Student: A tyrosine flanked by other aromatic rings marks this site on a C-type lectin domain-containing protein from Mytilus.

The target sequence is: MDNVKAPLFADLNLSTVTQQLKRVIQQEVKRSVQNIINDSGNCDRKIDAMEKTLQDLVLNYTNILNQLTSTVETIVPGSCEKPYQKIGNGCYFIRNDRVSGNAAFASCTDPGAYLANFETIEEAMVMTLFLQKKKIGYHYYVGGRNIDRYLPNGDWRWIKNGKVTKMTYFAFAEGQPSGTAKDEQDCMFFYANNRYQFYDIECDNESYYACYGGYICEK

The starting nanobody is: QVQLQESGGGLVQPGGSLRLSCAASGFTFSRYSMGWFRQAPGKEREFVAASFSRLRDTNYADSVKGRFTISTDNAKNTVYLQMNSLNSGDTAVYYCAAAEGPPPNIYDPDLWKYWGQGTQVTVSS

Structure prediction before any mutation:
Amino acid sequence: MDNVKAPLFADLNLSTVTQQLKRVIQQEVKRSVQNIINDSGNCDRKIDAMEKTLQDLVLNYTNILNQLTSTVETIVPGSCEKPYQKIGNGCYFIRNDRVSGNAAFASCTDPGAYLANFETIEEAMVMTLFLQKKKIGYHYYVGGRNIDRYLPNGDWRWIKNGKVTKMTYFAFAEGQPSGTAKDEQDCMFFYANNRYQFYDIECDNESYYACYGGYICEK
Amino acid sequence: QVQLQESGGGLVQPGGSLRLSCAASGFTFSRYSMGWFRQAPGKEREFVAASFSRLRDTNYADSVKGRFTISTDNAKNTVYLQMNSLNSGDTAVYYCAAAEGPPPNIYDPDLWKYWGQGTQVTVSS
């Protein structure tokens, strides 16, 4: 549990922004519930008020996330060396070359590069929203790997420079991971068709071509 | 050679139900995303539903969510579209489509490689 030992300014800035986001969402939900209670005289008006409130929450959340992304880009010192771009606190290079999962792990060849790790939910959320906004159109392999599919739900780790670290949270989509001992899905990617949530997928298959996406390198 | 053949279209009253079938041949069914698109007269083809059984993933257009259900029978290489609570806005030619792997943008017909000939669904009183 030492994610807070990452660069102090990066951790503090992201944590502060995340806490501000949580407070704004909580305040908006609380205000919305109160408005519905005060305004509703019948069931139809309550439903309409809830729909408007939800739409306003989504818009406000989107605006706050855009501001947070922009603010993080301006506050965190140090630009990324091209072709890497700064997304949240990290430097990432997003590739649209269609590869297999195993090929993706071999594709981040720059010195010090590796398939992106997302050690916190906040890091994963920032990338997910970035991909949704850009509408790049590919699934993207990342550095999560199941190292023991014979365990129930596997043993998922982040791979960085030959070292494995425990995943401290599982942000897989509902019903995932879905691989089994007989049905290998030991690679992990952002799945474009379900809002870039994490899915497991096969790393390779001797009997067919399993190149499902591009990949994200981190430095 | 991949071939897709739709069946099950027809005339139905509002509120009624139909089940479309699409028989597929020429590929390993579980490696493909299967989808349904529809095209009303004078309109562009629009996405209806998709399934990628490898990931246990299904997706629906907002206009049909809750009313339509896509399902597959891998042993028969057949995809189905169960259409309930039909209304006049559902009148269209329905096309079965297939793509190798999950298309990154399932709504874009250009990312679907194989297409059936279509089956007409007409909802009228």

How do they meet?

Tutor: Every structure and outcome here is computed, with nothing measured in a lab. That tyrosine, target Tyr191, touches binder Leu55 and Asp57 in CDR2 and Pro102 in CDR3. Leu55 also rests against target Phe189, Tyr199 and Ile201, while binder Arg54 forms salt bridges with target Asp183 and Glu202. Each variant makes swaps in the best binder so far, the template, and is compared with it.

Student: Tell me what R54G/L55F does to affinity.

Tutor: Lowers it, the prediction says. Glycine cannot make binder Arg54's salt bridges, and phenylalanine puts more bulk by the target's aromatic patch. No reliable pose emerges, so the new contacts are unknown.

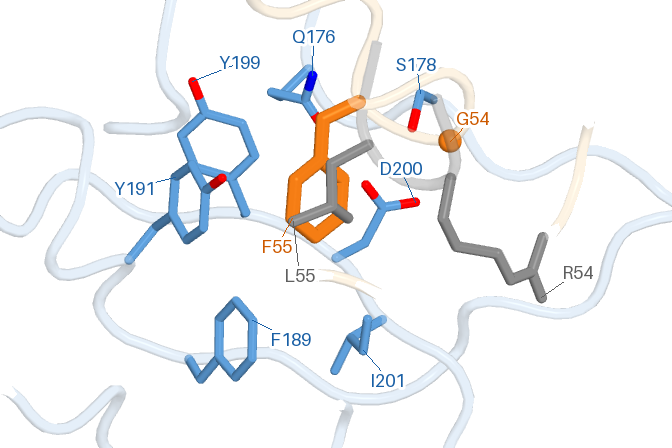
R54G/L55F near target Phe189, Tyr191 and Tyr199, with old side chains gray, new ones orange and target residues blue. These views use one predicted model apiece and draw its polar contacts as dashes; the text counts only contacts that most of the models share.

Student: What would you anticipate from R54S/L55Y?

Tutor: A decline in predicted binding. Serine also removes the charge facing target Asp183 and Glu202, a plausible cost, but the binder's placement is too uncertain to show what the tyrosine does.

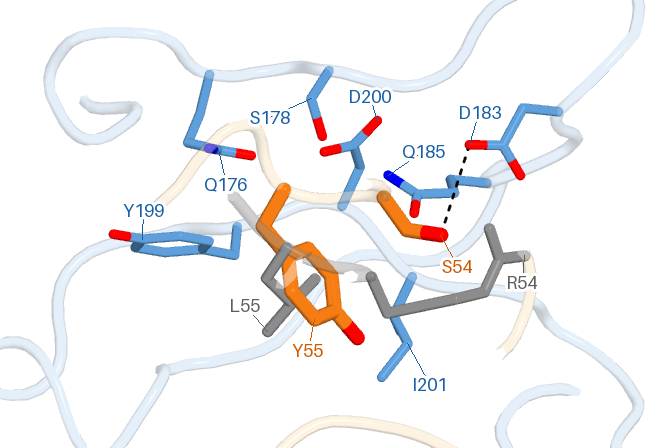
R54S/L55Y near target Asp183, Gln185 and Tyr199.

Student: Does L55N/D57E raise, lower or preserve binding?

Tutor: Lowers it, as modelled, with no dependable pose. Polar asparagine may suit the aromatic patch poorly, and the longer glutamate may miss binder Asp57's hydrogen bond to target Tyr191.

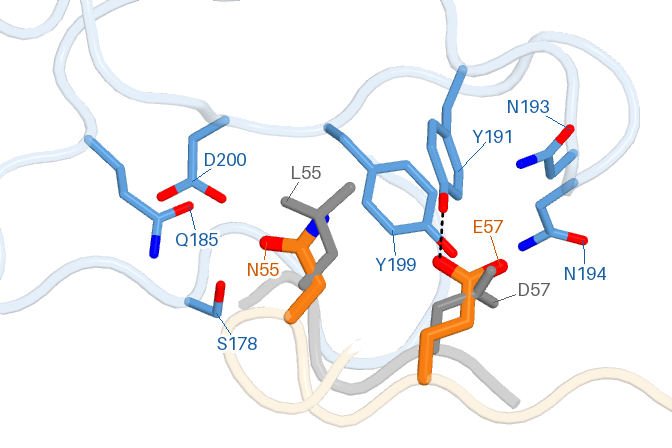
L55N/D57E beside target Tyr191, Asn193 and Tyr199.

Student: What is the expected affinity change for F52T/D57G?

Tutor: A predicted decrease. In CDR2, Phe52 only grazes target Tyr191 and Tyr212, whereas Asp57 both bonds to and leans on Tyr191. Losing that support could matter, though the new arrangement is unresolved.

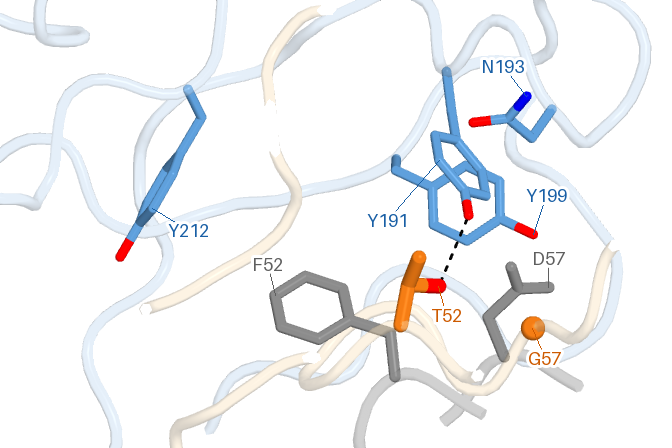
F52T/D57G beside target Tyr191 and Tyr212.

Student: In what direction, if any, would L55Y/I106L move binding?

Tutor: Upward, by a large predicted margin. Binder Tyr55 gives up leucine's contacts with target Gln176 and Ile201, keeps the three aromatic neighbours, and hydrogen-bonds to the backbone of target Asp200. In CDR3, Leu106 settles against target Asn193, which isoleucine only brushed. The pose shifts too, so neither swap gets sole credit. This becomes the template.

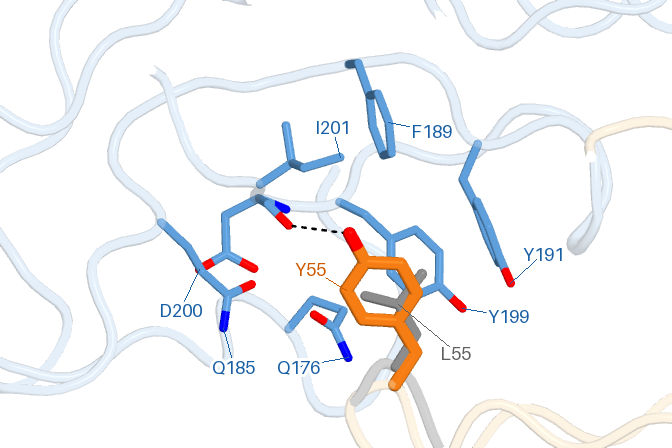
L55Y near target Phe189, Tyr191, Tyr199 and Asp200, with the old binder laid onto the new pose.

Student: What does P103N/K113I do to affinity?

Tutor: Lowers it, by prediction. In CDR3, Asn103 keeps the backbone bond to target Asn193, and Ile113 reaches target Tyr209 where lysine had no steady partner. Other contacts come and go without clearly explaining the decline.

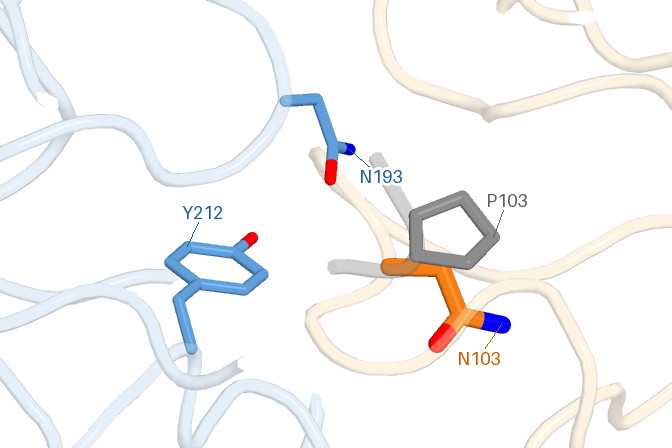
P103N beside target Asn193 and Tyr212.

Student: What outcome would you anticipate for Y55F/P103Y?

Tutor: A steep predicted decline. Binder Phe55 retains the aromatic packing but lacks the hydroxyl to bond with target Asp200. Binder Tyr103 gains a backbone bond to target His139 as Pro102 loses one, and in the shifted pose Arg54 parts from target Asp183. The hydroxyl may matter, but its effect is not isolated.

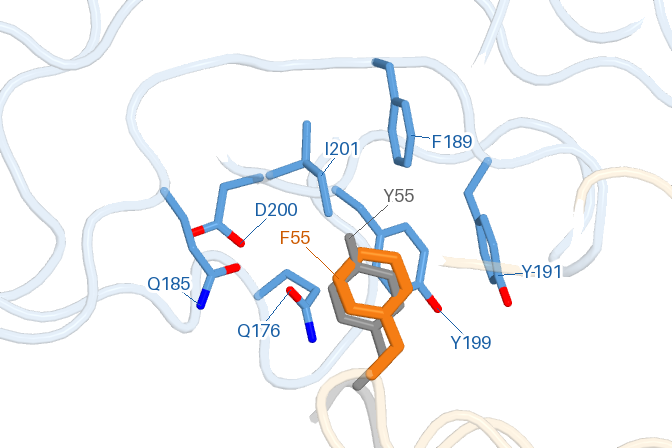
Y55F among target Phe189, Tyr191, Tyr199 and Asp200.

Student: Would Y55A/N59Y raise, lower or preserve binding?

Tutor: Lower it greatly, in the prediction, leaving no trustworthy pose. Alanine probably leaves the aromatic patch uncovered, while CDR2 position 59, previously just skimming target Asn193, must accommodate a ring.

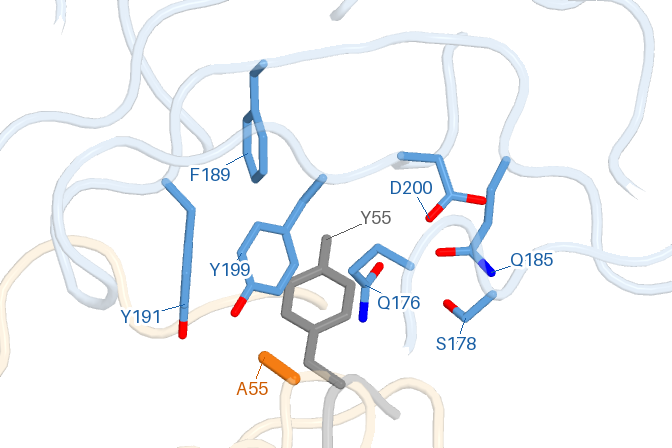
Y55A facing target Phe189, Tyr191 and Tyr199.

Student: What affinity change is expected for Y55S/L111V?

Tutor: A large computed decrease, with the placement unsettled. Serine has a hydroxyl but neither tyrosine's ring nor its reach. That seems the likelier cause, since CDR3's Leu111 hardly meets target Tyr212.

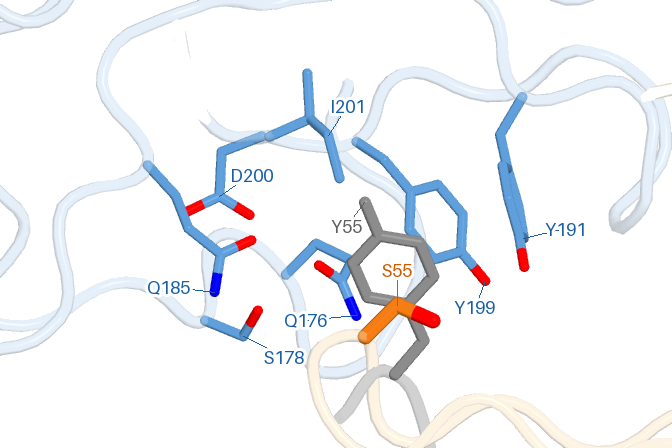
Y55S near target Tyr191, Tyr199 and Asp200.

Student: Which way, if any, would R54S/P102K move binding?

Tutor: Sharply downward, as modelled. The binder gives up Arg54's charge, and flexible lysine replaces a rigid proline nestled against target His139, Tyr191 and Tyr209. Either could hurt, and there is no credible pose to consult.

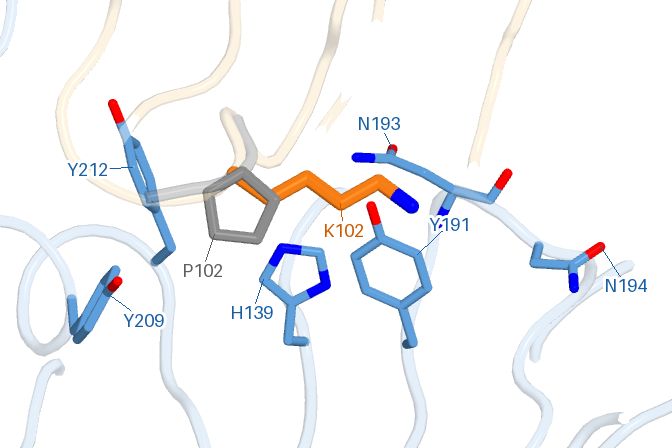
P102K near target His139, Tyr191 and Tyr209, with the variant laid onto the earlier design's pose.

Student: Tell me what P103I/L106T does to affinity.

Tutor: Lowers it, in the prediction. The pose shifts: binder Ile103 adds a backbone bond to target His139 while Pro102 loses its own, and binder position 106 trades target Asn193 for Tyr138. These exchanges offer no obvious cause.

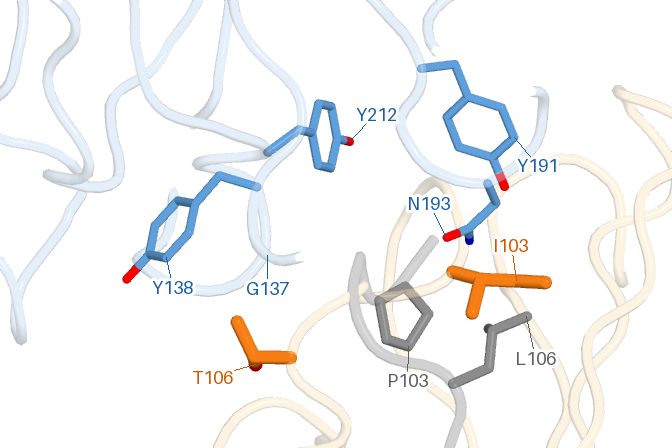
P103I/L106T near target Tyr138, Tyr191 and Asn193.

Student: If you tried R54L/E100G, what would you anticipate?

Tutor: A large decline in predicted binding. Leucine cannot pair with the target's acidic residues, and glycine removes the CDR3 side chain lying against target Tyr208. Both explanations are inferences, since the pose is uncertain.

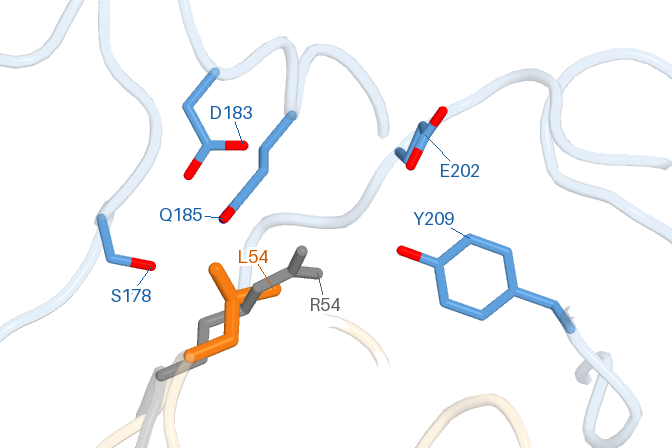
R54L facing target Asp183, Gln185 and Glu202.

Student: Indicate whether Y55D/P104L raises, lowers or preserves binding.

Tutor: Lowers it substantially, as computed, without a convincing pose. Aspartate would bring charge into the aromatic patch, and leucine may spoil binder Pro104's fit against target Gly137, Tyr138, His139 and Tyr212.

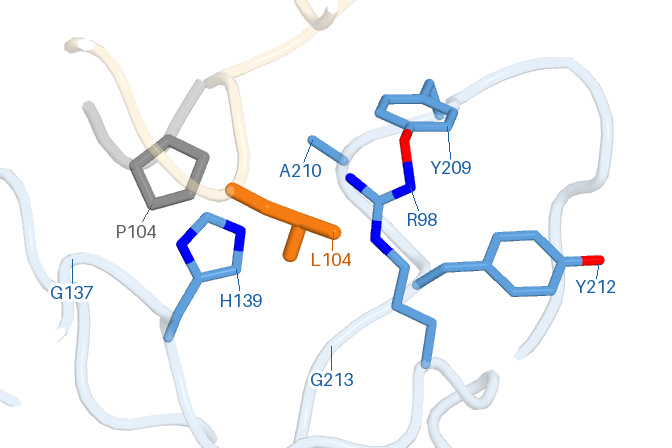
P104L beside target Gly137, His139 and Tyr212.

Student: What is the expected affinity change for N105M/K113Q?

Tutor: A predicted increase. Binder Asn105 scarcely reached target Asn193, whereas the longer, nonpolar Met105 lies against target Arg98, Tyr138, His139 and Gly213. Binder Gln113 finds target Tyr209. As the pose shifts, binder Pro102 and Pro103 lose their earlier backbone bonds, but CDR1's Arg31 gains a salt bridge to target Asp183. The broader packing plausibly helps, and both swaps join the template.

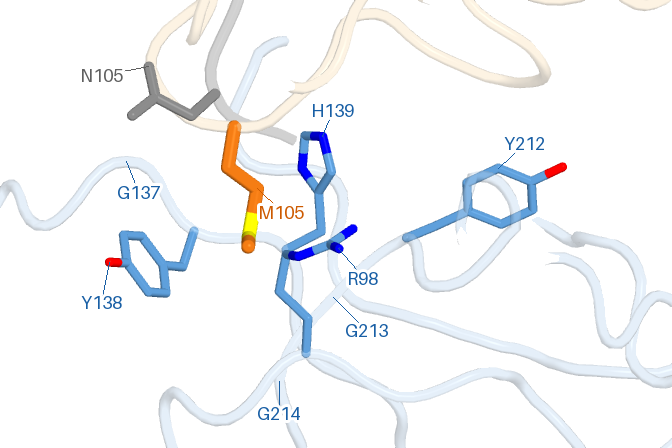
N105M near target Arg98, Tyr138, His139 and Gly213, with the old binder laid onto the new pose.

Student: In what direction, if any, would L106T/Q113M move binding?

Tutor: Far downward, by prediction. In this template, binder Leu106 covers target Gly137 and Tyr138; the smaller, polar threonine only grazes Gly137. Binder Met113 also loses glutamine's contact with target Tyr209. Reduced packing at both spots may be responsible.

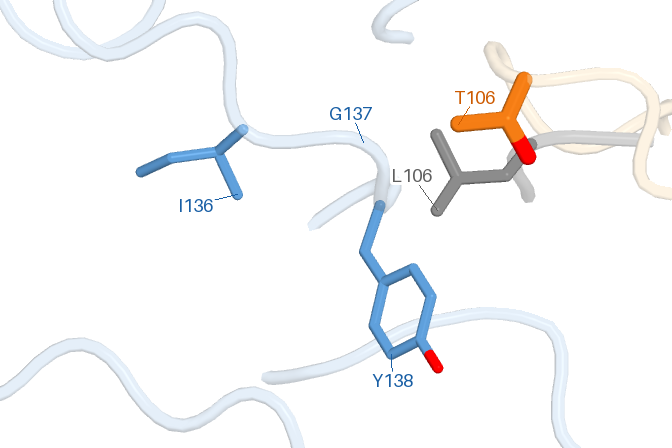
L106T beside target Ile136, Gly137 and Tyr138.

Student: What does N59V/Y107F do to affinity?

Tutor: Lowers it greatly, as modelled. Target Asn193 touches binder Asn59 and hydrogen-bonds with CDR3's Tyr107. Both swaps remove polar groups, perhaps leaving that amide without partners, though no reliable pose confirms it.

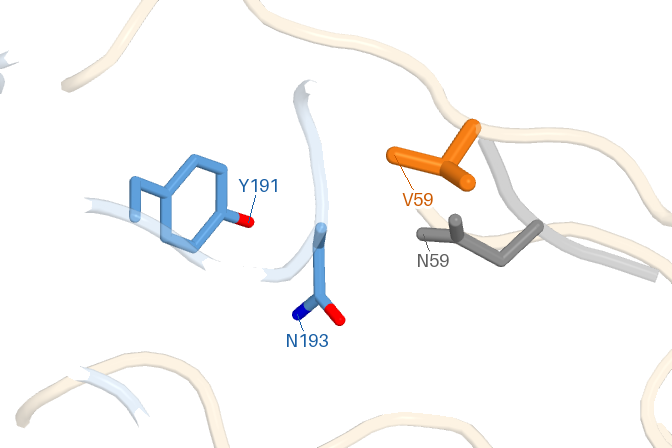
N59V beside target Tyr191 and Asn193.

Student: Which design comes out best overall?

Tutor: The one carrying L55Y/N105M/I106L/K113Q. It is predicted to bind far better than the start, with moderate confidence in its interface.

Its sequence is: QVQLQESGGGLVQPGGSLRLSCAASGFTFSRYSMGWFRQAPGKEREFVAASFSRYRDTNYADSVKGRFTISTDNAKNTVYLQMNSLNSGDTAVYYCAAAEGPPPMLYDPDLWQYWGQGTQVTVSS

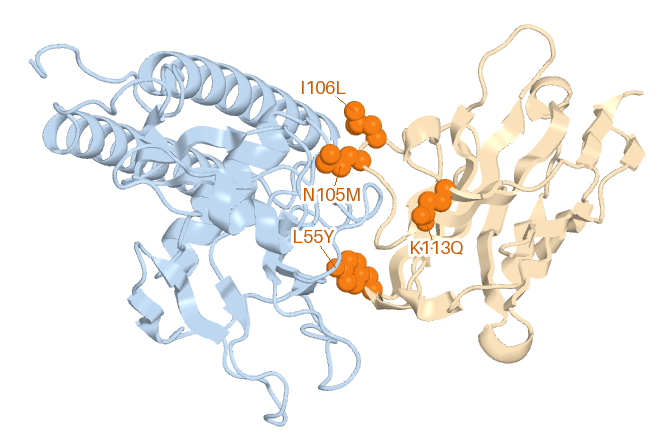
The whole final complex, target pale blue and binder pale orange, with side chains that differ from the start as orange spheres.

Student: So what does this target want from a binder?

Tutor: The swaps come in pairs, so single-position preferences are inferences. In CDR2, the predictions favor arginine at 54 facing target Asp183 and Glu202, tyrosine at 55 covering target Phe189, Tyr191 and Tyr199 while bonding to Asp200's backbone, and aspartate at 57 against Tyr191. In CDR3, they favor prolines at 102 to 104, sizeable nonpolar side chains at 105 and 106 around target Tyr138, and glutamine at 113 beside target Tyr209. Binder Asn59 and Tyr107 give target Asn193 polar partners. The predictions argue against removing those polar groups, neutralizing binder position 54, putting small or charged residues at 55, or using threonine at 106.